Side-chain substitutions in a minibinder against a Xanthomonas KTSC domain-containing protein

The site on this KTSC domain-containing protein from Xanthomonas poses a mixed chemical problem. A loop tryptophan lies among charged and polar residues, so a binder must accommodate a large aromatic ring alongside groups that are costly to strip of water. The binder studied here has 72 residues and faces the site with two helices.

Target sequence: MNAPLCIPLIDVESRQIAAIGHDAASQTLAVRFKNWKGEITSLYHYDNVTADDYAALQAAESKGGHFNKVIKADPVRWPYRKVEDRPLSDAA

Starting binder sequence: NDFANLSPAEAARHARIKRILMRILRIMLRILRRIVAFMRRQGASRRAIRRVQRQFDRIGNPIQETAEELGD

Predicted structure:
């Protein structure tokens, strides 16, 4: 549990989500968030995210809305952990 | 709540509410910046400033989340 997965991220258009990525082998969704100020913040990993789950997220008209209502809403099905709190460039 | 299968009237209401929420966030950011500037002039630590920012995040992040759910 000490070596984090390096999951490539793709930028998305969302007020709450900066970028998403998926590792099918480990079924891990990576989400880089933005806060209400527009600053890029935390990186989270979500477990048990199948390719179908990820495809539904990618296809959603509002990725932030879909994420909130589906994946975030069910932490038993998609457990999660914070991988990074904030990027180091956020020193100011 | 779900994806945007809204009537035009419902979509217009959501857009108005979203604009209000975004205005609230802009006002909050302006206030926060004034507070942080004051704290820095008083010699407050980075940790003290981050604590205030986190308190604002507790209010601002749910507002942003609601705006996101109302649609882009």
């Amino acid at each position: 549990m000490n070596a984090p997965l390096c999951i490539p991220l793709i930028d998305v258009e969302s007020r709450q989500i900066a970028a998403i990525g998926h590792d099918a082998a480990s079924q891990t969704l990576a989400v880089r968030f933005k806060n209400w100020k527009g600053e890029i913040t935390s990186l989270y990993h979500y477990d048990n995210v199948t390719a179908d789950d990820y495809a539904a997220l990618q296809a959603a008209e509002s990725k932030g809305g879909h994420f909130n209502k589906v994946i975030k809403a069910d932490p038993v099905r998609w457990p999660y952990r914070k991988v990074e709190d904030r990027p180091l460039s956020d020193a100011a | 709540n779900d994806f945007a299968n809204l009537s035009p009237a419902e979509a217009a209401r959501h857009a108005r509410i979203k604009r209000i929420l975004m205005r609230i966030l802009r006002i909050m950011l302006r206030i926060l910046r004034r507070i942080v500037a004051f704290m820095r002039r008083q010699g407050a630590s980075r940790r003290a400033i981050r604590r205030v920012q986190r308190q604002f995040d507790r209010i601002g992040n749910p507002i942003q989340e609601t705006a996101e759910e109302l649609g882009d």

All structures and binding outcomes described here are computed, not measured. Each variant is compared with the baseline, the best design up to that point, and its substitutions are carried forward only if predicted binding improves.

1. If L25K + L29F is introduced, the predicted verdict for binding is no change. In helix 1 of the binder, Leu25 rests against target Trp36, and Leu29 against target Trp36 and Lys37. Both replacements keep these contacts, although Lys25 brings a positive charge near target Arg15. The lysine's methylene chain and the phenyl ring plausibly supply enough nonpolar surface to stand in for the leucines.

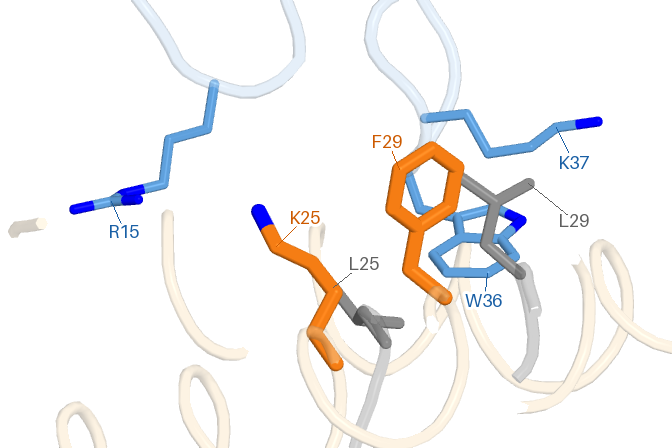
L25K + L29F beside target Arg15, Trp36 and Lys37, with old side chains in gray, new ones in orange and target residues in blue. Dashes in these pictures mark polar contacts in a single prediction; the text counts only contacts that most of the models share.

2. Predicted binding after R40S + F56I deteriorates sharply. In the baseline, binder Phe56 in helix 2 lies against target Trp36, whereas binder Arg40 in helix 1 only grazes target Ala92. The variant cannot be placed reliably, so its contacts are unknown. Loss of the aromatic partner for the tryptophan is the likelier cause, but neither substitution is tested alone.

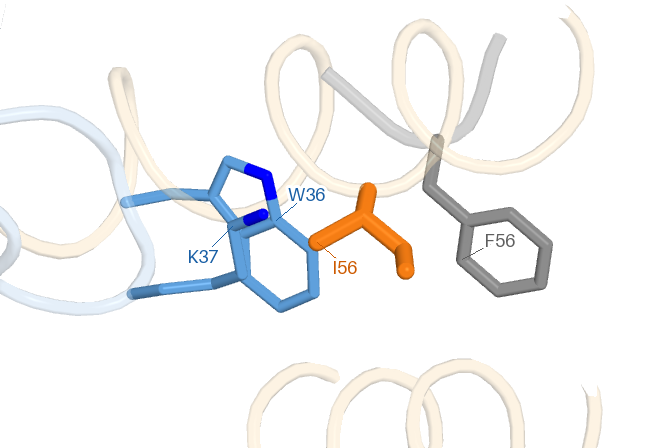
F56I near target Trp36 and Lys37, with the variant superimposed on the earlier design's pose.

3. L25M + E65Y is evaluated for its effect on binding, and the computed call is unfavorable. The substitutions replace binder Leu25, which touches target Trp36, and Glu65 in helix 2, which forms a salt bridge with target Lys72. No dependable arrangement emerges for the variant. Since position 25 accepts lysine in variant 1, suspicion falls more on the lost charge pair than on the conservative methionine.

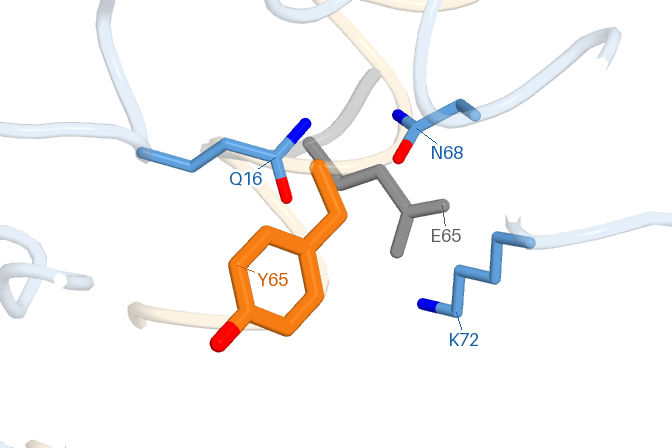
E65Y with target Gln16, Asn68 and Lys72.

4. Versus the baseline, D57E + N61I is predicted to be the weaker binder. In helix 2, binder Asp57 touches and hydrogen-bonds to target Trp36 and pairs with target Lys37, while binder Asn61 bonds to the tryptophan's backbone. The variant's position is uncertain. Glutamate may carry its charge too far out, and the isoleucine side chain cannot hydrogen-bond, so either could be responsible.

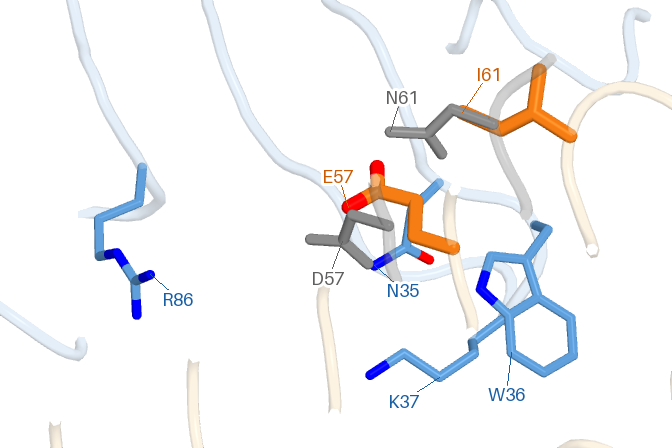
D57E + N61I with target Asn35, Trp36, Lys37 and Arg86.

5. For A11R + Q64L, the modelled interface binds better. Binder Gln64 in helix 2 contacts target Arg15 and Trp36 and hydrogen-bonds to the Arg15 backbone. Leu64 gives up that bond but keeps both neighbors and adds target Gln16, which binder Glu68 now also touches. Position 11 in helix 1 makes no persistent contact before or after, which suggests, without proving, that nonpolar packing at 64 supplies the gain. Both substitutions enter the baseline.

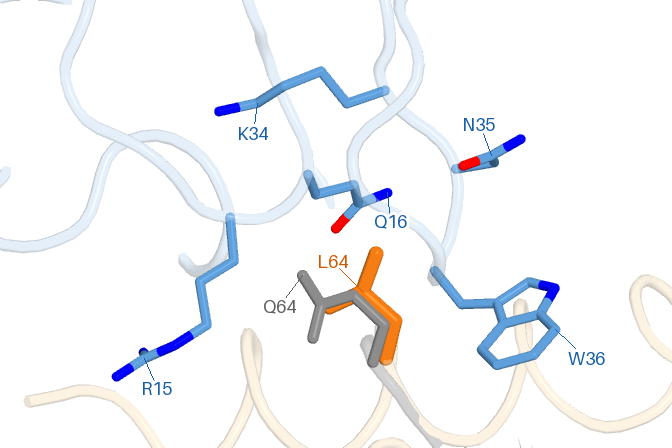
Q64L among target Arg15, Gln16, Lys34, Asn35 and Trp36.

6. After E68R, the binder is expected to bind far more loosely. Binder Glu68 in helix 2 hydrogen-bonds to target Ser14 and the backbone of target Arg15, and lies against target Gln16. With arginine, no credible binding geometry is found. A longer, positive hydrogen-bond donor probably cannot serve in a spot that suits an acceptor, particularly beside the target's own arginine.

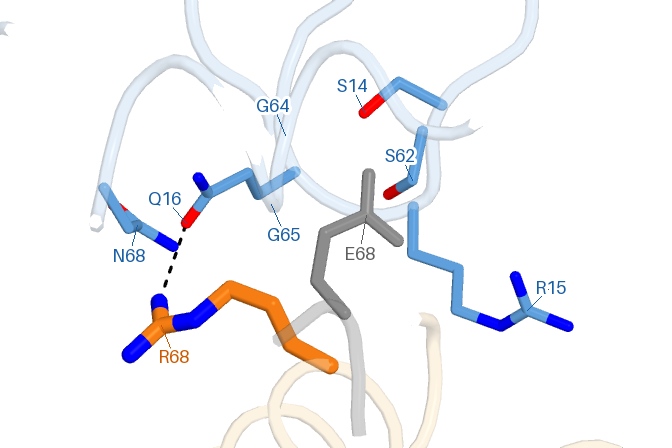
E68R with surrounding target residues, including Ser14, Arg15, Gln16 and Gly64.

7. If E65M + E68N is introduced, the predicted verdict is impairment. Binder Met65 loses the salt bridge to target Lys72 and finds no lasting contact in its place. Binder Asn68 hydrogen-bonds to target Gln16 instead of Ser14 and the Arg15 backbone, perhaps because it is too short to reach them. Two carboxylates disappear together, so their shares of the loss cannot be separated.

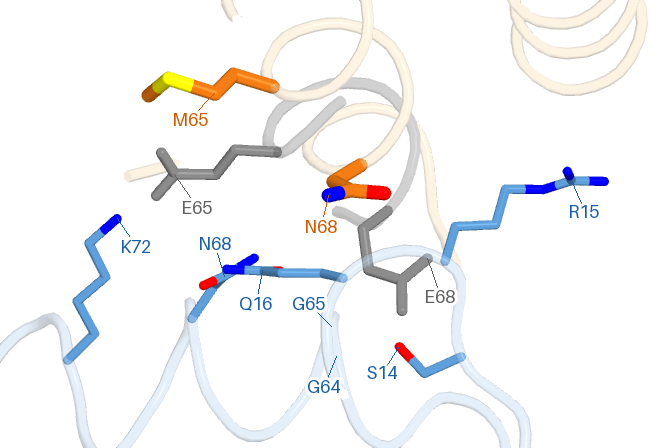
E65M + E68N near target Ser14, Arg15, Gln16, Asn68 and Lys72.

8. Computed binding after F3T + D57I deteriorates greatly. Phe3, in the binder's N-terminal loop, leans on target Lys69 in the baseline, and binder Asp57 holds target Trp36 by a hydrogen bond and Lys37 by a salt bridge. The variant has no trustworthy placement, but isoleucine could make neither polar interaction. Together with variant 4, this points to a need for Asp57, although a second substitution confounds each comparison.

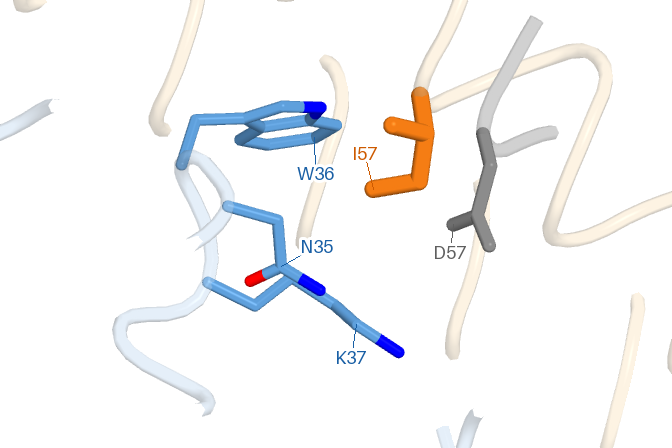
D57I beside target Asn35, Trp36 and Lys37.

9. F3Y is evaluated alone, and the computed call for binding is neutral. Binder Phe3 rests against target Lys69, whereas Tyr3 only brushes it. The added hydroxyl gains no hydrogen bond to the target in this setting, and the lighter contact appears to cost little. The baseline keeps phenylalanine.

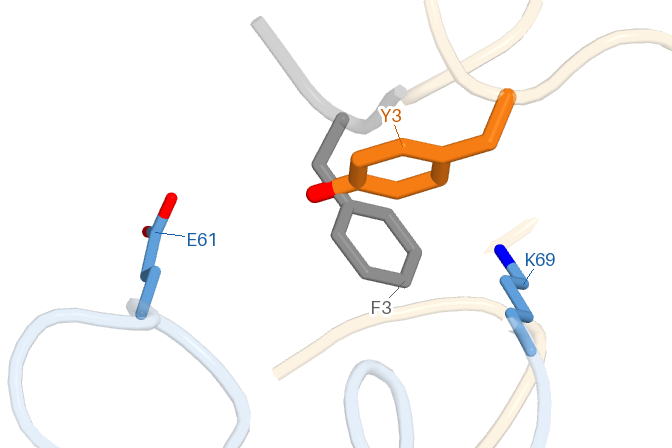
F3Y near target Glu61 and Lys69, with the old binder superimposed on the new pose.

10. Versus the baseline, L29K + N61D is predicted to be an equally good binder. Binder Lys29 still lies against target Trp36 and exchanges packing with target Lys37 for a hydrogen bond to its backbone. Binder Asp61 preserves the bond to the Trp36 backbone and also touches target Asn35. Elsewhere, binder Asp57 gains packing with the tryptophan, and binder Asp72 pairs with target Lys69. The new residues seem to perform the old roles, and the extra contacts bring no net benefit.

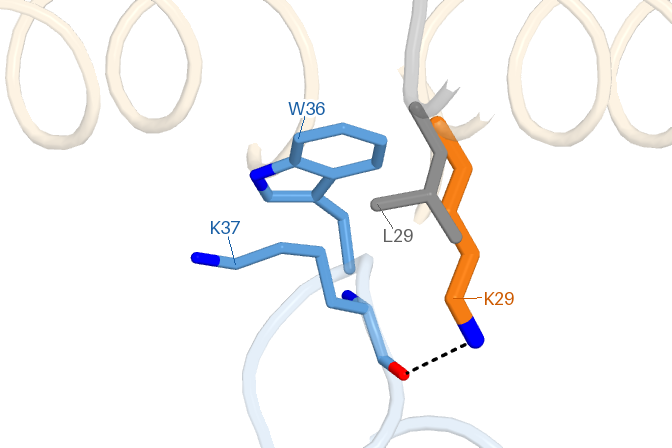
L29K beside target Trp36 and Lys37.

11. For D72P, the interface is predicted to bind better. The binder's C-terminal Asp72 has no stable partner in the baseline, whereas Pro72 sits against target Glu61. Binder Glu68 gains a backbone hydrogen bond to target Ser62 while losing its bond to the target Arg15 backbone, and binder Glu69 now touches target Lys69. Proline may help by providing a compact, rigid surface and removing a negative side chain near the target's glutamate. D72P joins the baseline.

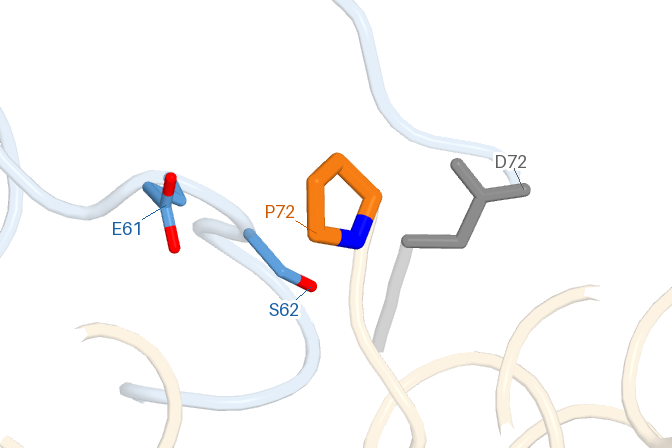
D72P beside target Glu61 and Ser62.

12. After P72Q, the binder is expected to bind more loosely. Binder Gln72 loses the proline's contact with target Glu61 and only skims target Ser62, from which binder Phe3 also withdraws. Binder Glu68 recovers its bond to the target Arg15 backbone, but this does not compensate. Because glutamine is also uncharged, the advantage of proline probably involves its shape or rigidity.

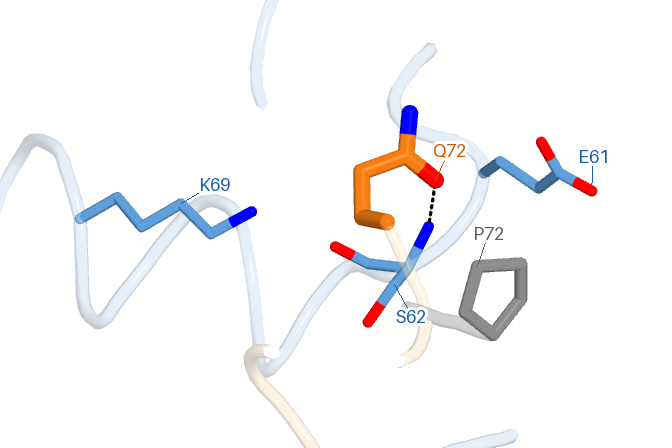
P72Q near target Glu61, Ser62 and Lys69, with the old binder overlaid on the new pose.

13. If R11I + L29A is introduced, the predicted verdict is impairment. In the current baseline, binder Arg11 forms a salt bridge with target Glu61, a contact absent when the arginine first appears in variant 5. Ile11 does not engage the target. Binder Ala29 still touches target Trp36 but no longer reaches Lys37. The lost charge pair, the smaller side chain at 29, or both may account for the decline.

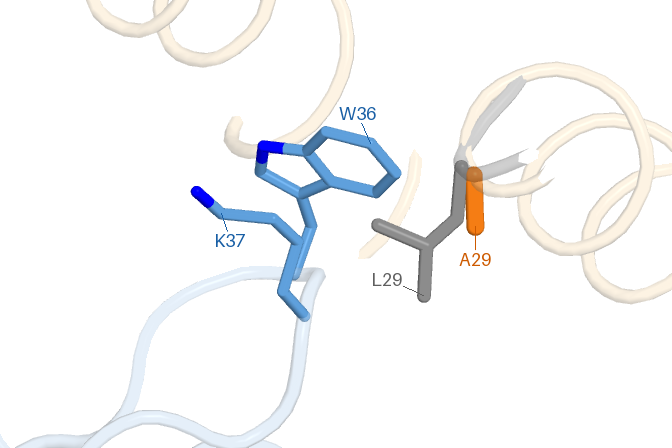
L29A beside target Trp36 and Lys37.

14. Modelled binding after E69Q deteriorates. Near the end of binder helix 2, Glu69 and Gln69 both lie against target Asn68 and Lys69 and make a backbone hydrogen bond to that lysine. The contacts therefore do not explain the result, although weaker electrostatic attraction to the nearby target lysines is one possibility.

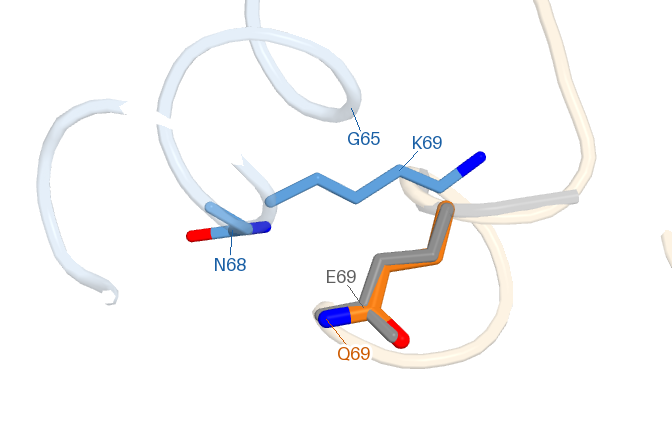
E69Q with target Gly65, Asn68 and Lys69.

15. M22E + P72D is evaluated, and the computed call for binding is unfavorable. In helix 1, binder Glu22 touches target Arg15 as Met22 does, without forming a salt bridge. Binder Asp72 hydrogen-bonds to target Ser62 but places its negative charge near target Glu61. The backbone bonds from binder Glu68 and Glu69 disappear, as does the contact of binder Phe3 with target Ser62. Variant 11 already ranks aspartate below proline, so the reversal may suffice to explain the loss.

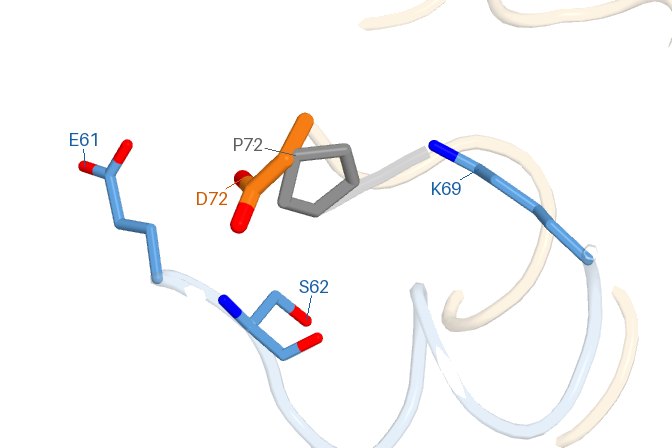
P72D near target Glu61, Ser62 and Lys69, with the old binder aligned to the new pose.

16. Versus the baseline, F3Y + E69N is predicted to be the stronger binder. Binder Tyr3 trades the phenylalanine's contact with target Ser62 for a hydrogen bond to target Lys69. Binder Asn69 keeps the glutamate's contacts and adds a hydrogen bond to target Asn68, which binder Glu65 now also touches. Binder Glu68 regains its bond to the target Arg15 backbone and releases target Ser62. Given variant 14, the shorter amide's geometry seems more relevant than charge removal. F3Y is neutral in variant 9, but on an earlier baseline, so neither substitution takes sole credit. Both are carried forward.

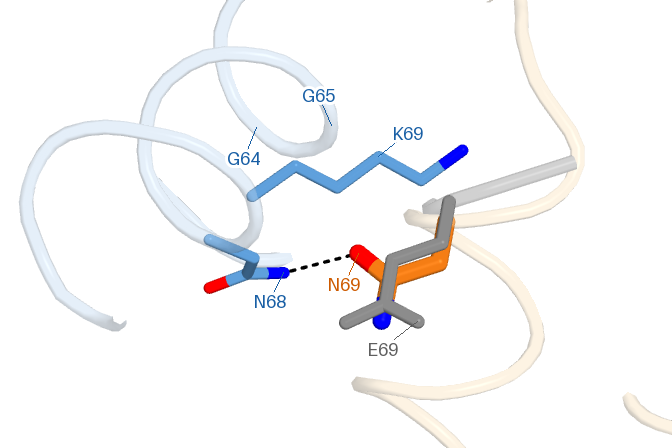
E69N with target Gly64, Gly65, Asn68 and Lys69.

17. For P72F, the modelled interface binds worse. Binder Pro72 now nestles against target Glu61 and Ser62, whereas the larger Phe72 scarcely meets Glu61. Binder Asp2 also loses a salt bridge with target Lys69, and binder Glu68 its packing with target Arg15. Hydrophobicity alone apparently cannot replace proline, which again suggests a role for its compact ring or constrained backbone.

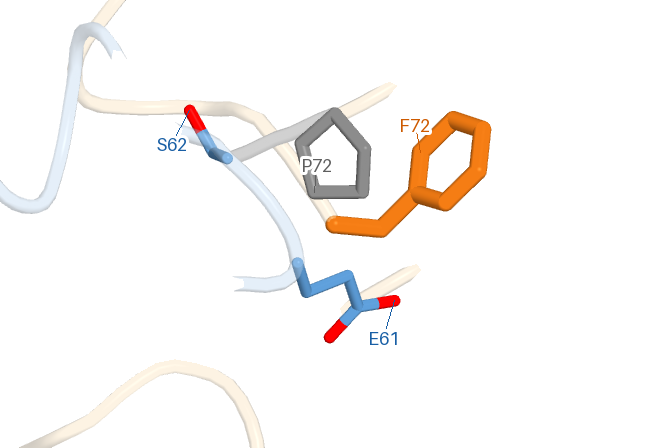
P72F beside target Glu61 and Ser62.

18. After M22L + L64F, the binder is expected to bind much more loosely. Binder Leu22 still contacts target Arg15, and binder Phe64 retains the leucine's neighbors, target Arg15, Gln16, Asn35 and Trp36. The differences lie elsewhere: binder Glu68 loses its hydrogen bonds to target Ser14 and the Arg15 backbone, and binder Asp2 its salt bridge to target Lys69, although binder Asp57 gains one to target Lys37. The bulkier ring may displace helix 2, but a contribution from M22L cannot be excluded.

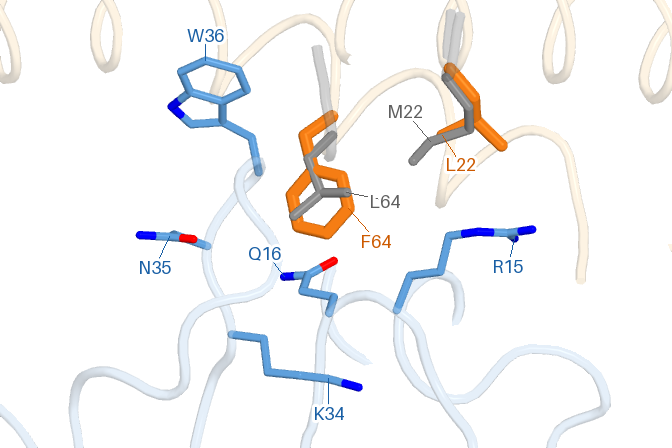
M22L + L64F among target Arg15, Gln16, Lys34, Asn35 and Trp36.

19. If D2Q + N69W is introduced, the predicted verdict is impairment. In the binder's N-terminal loop, Gln2 still touches target Lys69 but exchanges the salt bridge for a hydrogen bond to target His66. Binder Trp69 keeps its contacts with target Lys69 but loses both packing and hydrogen bonding with target Asn68. Binder Glu68 loses its bond to the target Arg15 backbone, while binder Glu65 gains packing with target Lys72. The polar losses plausibly outweigh the gains, though neither substitution is isolated.

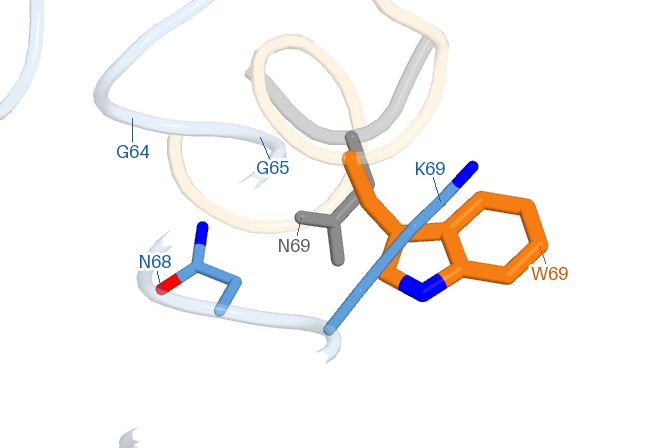
N69W with target Gly64, Gly65, Asn68 and Lys69.

The best design overall is variant 16, which carries F3Y + A11R + Q64L + E69N + D72P relative to the start. Its predicted binding is far better than that of the starting design, and its interface is modelled with confidence.

Final binder sequence: NDYANLSPAERARHARIKRILMRILRIMLRILRRIVAFMRRQGASRRAIRRVQRQFDRIGNPILETAENLGP

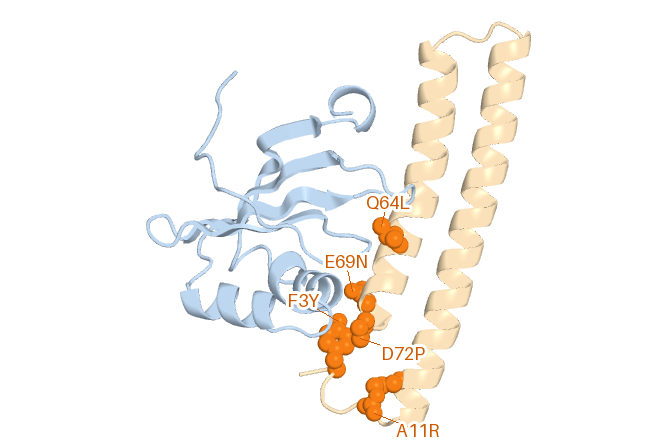
The whole final complex, with the target in pale blue, the binder in pale orange and side chains that differ from the start as orange spheres.

The predictions favor a binder that surrounds target Trp36 with nonpolar side chains, here Leu25, Met28, Leu29, Leu32, Phe56 and Leu64, and secures it with hydrogen bonds from positions 57 and 61. Binder positions 25 and 29 tolerate the sizeable replacements in variants 1 and 10, and position 61 accepts asparagine or aspartate. The apparent preferences for an aromatic ring at 56, aspartate at 57 and leucine at 64 all rest on paired substitutions.

Beyond the tryptophan, the predictions favor well-placed polar groups. Single substitutions give the clearest support to binder Glu68, which engages target Ser14 and the Arg15 backbone, and to a compact proline at binder position 72, beside target Glu61 and Ser62. The favored design also pairs binder Glu65 with target Lys72, binder Asn69 with target Asn68, and binder Asp2 and Tyr3 with target Lys69.

On the binder, the predictions argue directly against arginine at 68, glutamine at 69, and aspartate, glutamine or phenylalanine at 72. Less directly, they disfavor alanine at 29, isoleucine at 56, 57 or 61, loss of the acid at 65, and large aromatic rings at 64 or 69. Added contacts do not by themselves improve predicted binding, so each substitution is best judged together with the interactions it preserves or disturbs elsewhere.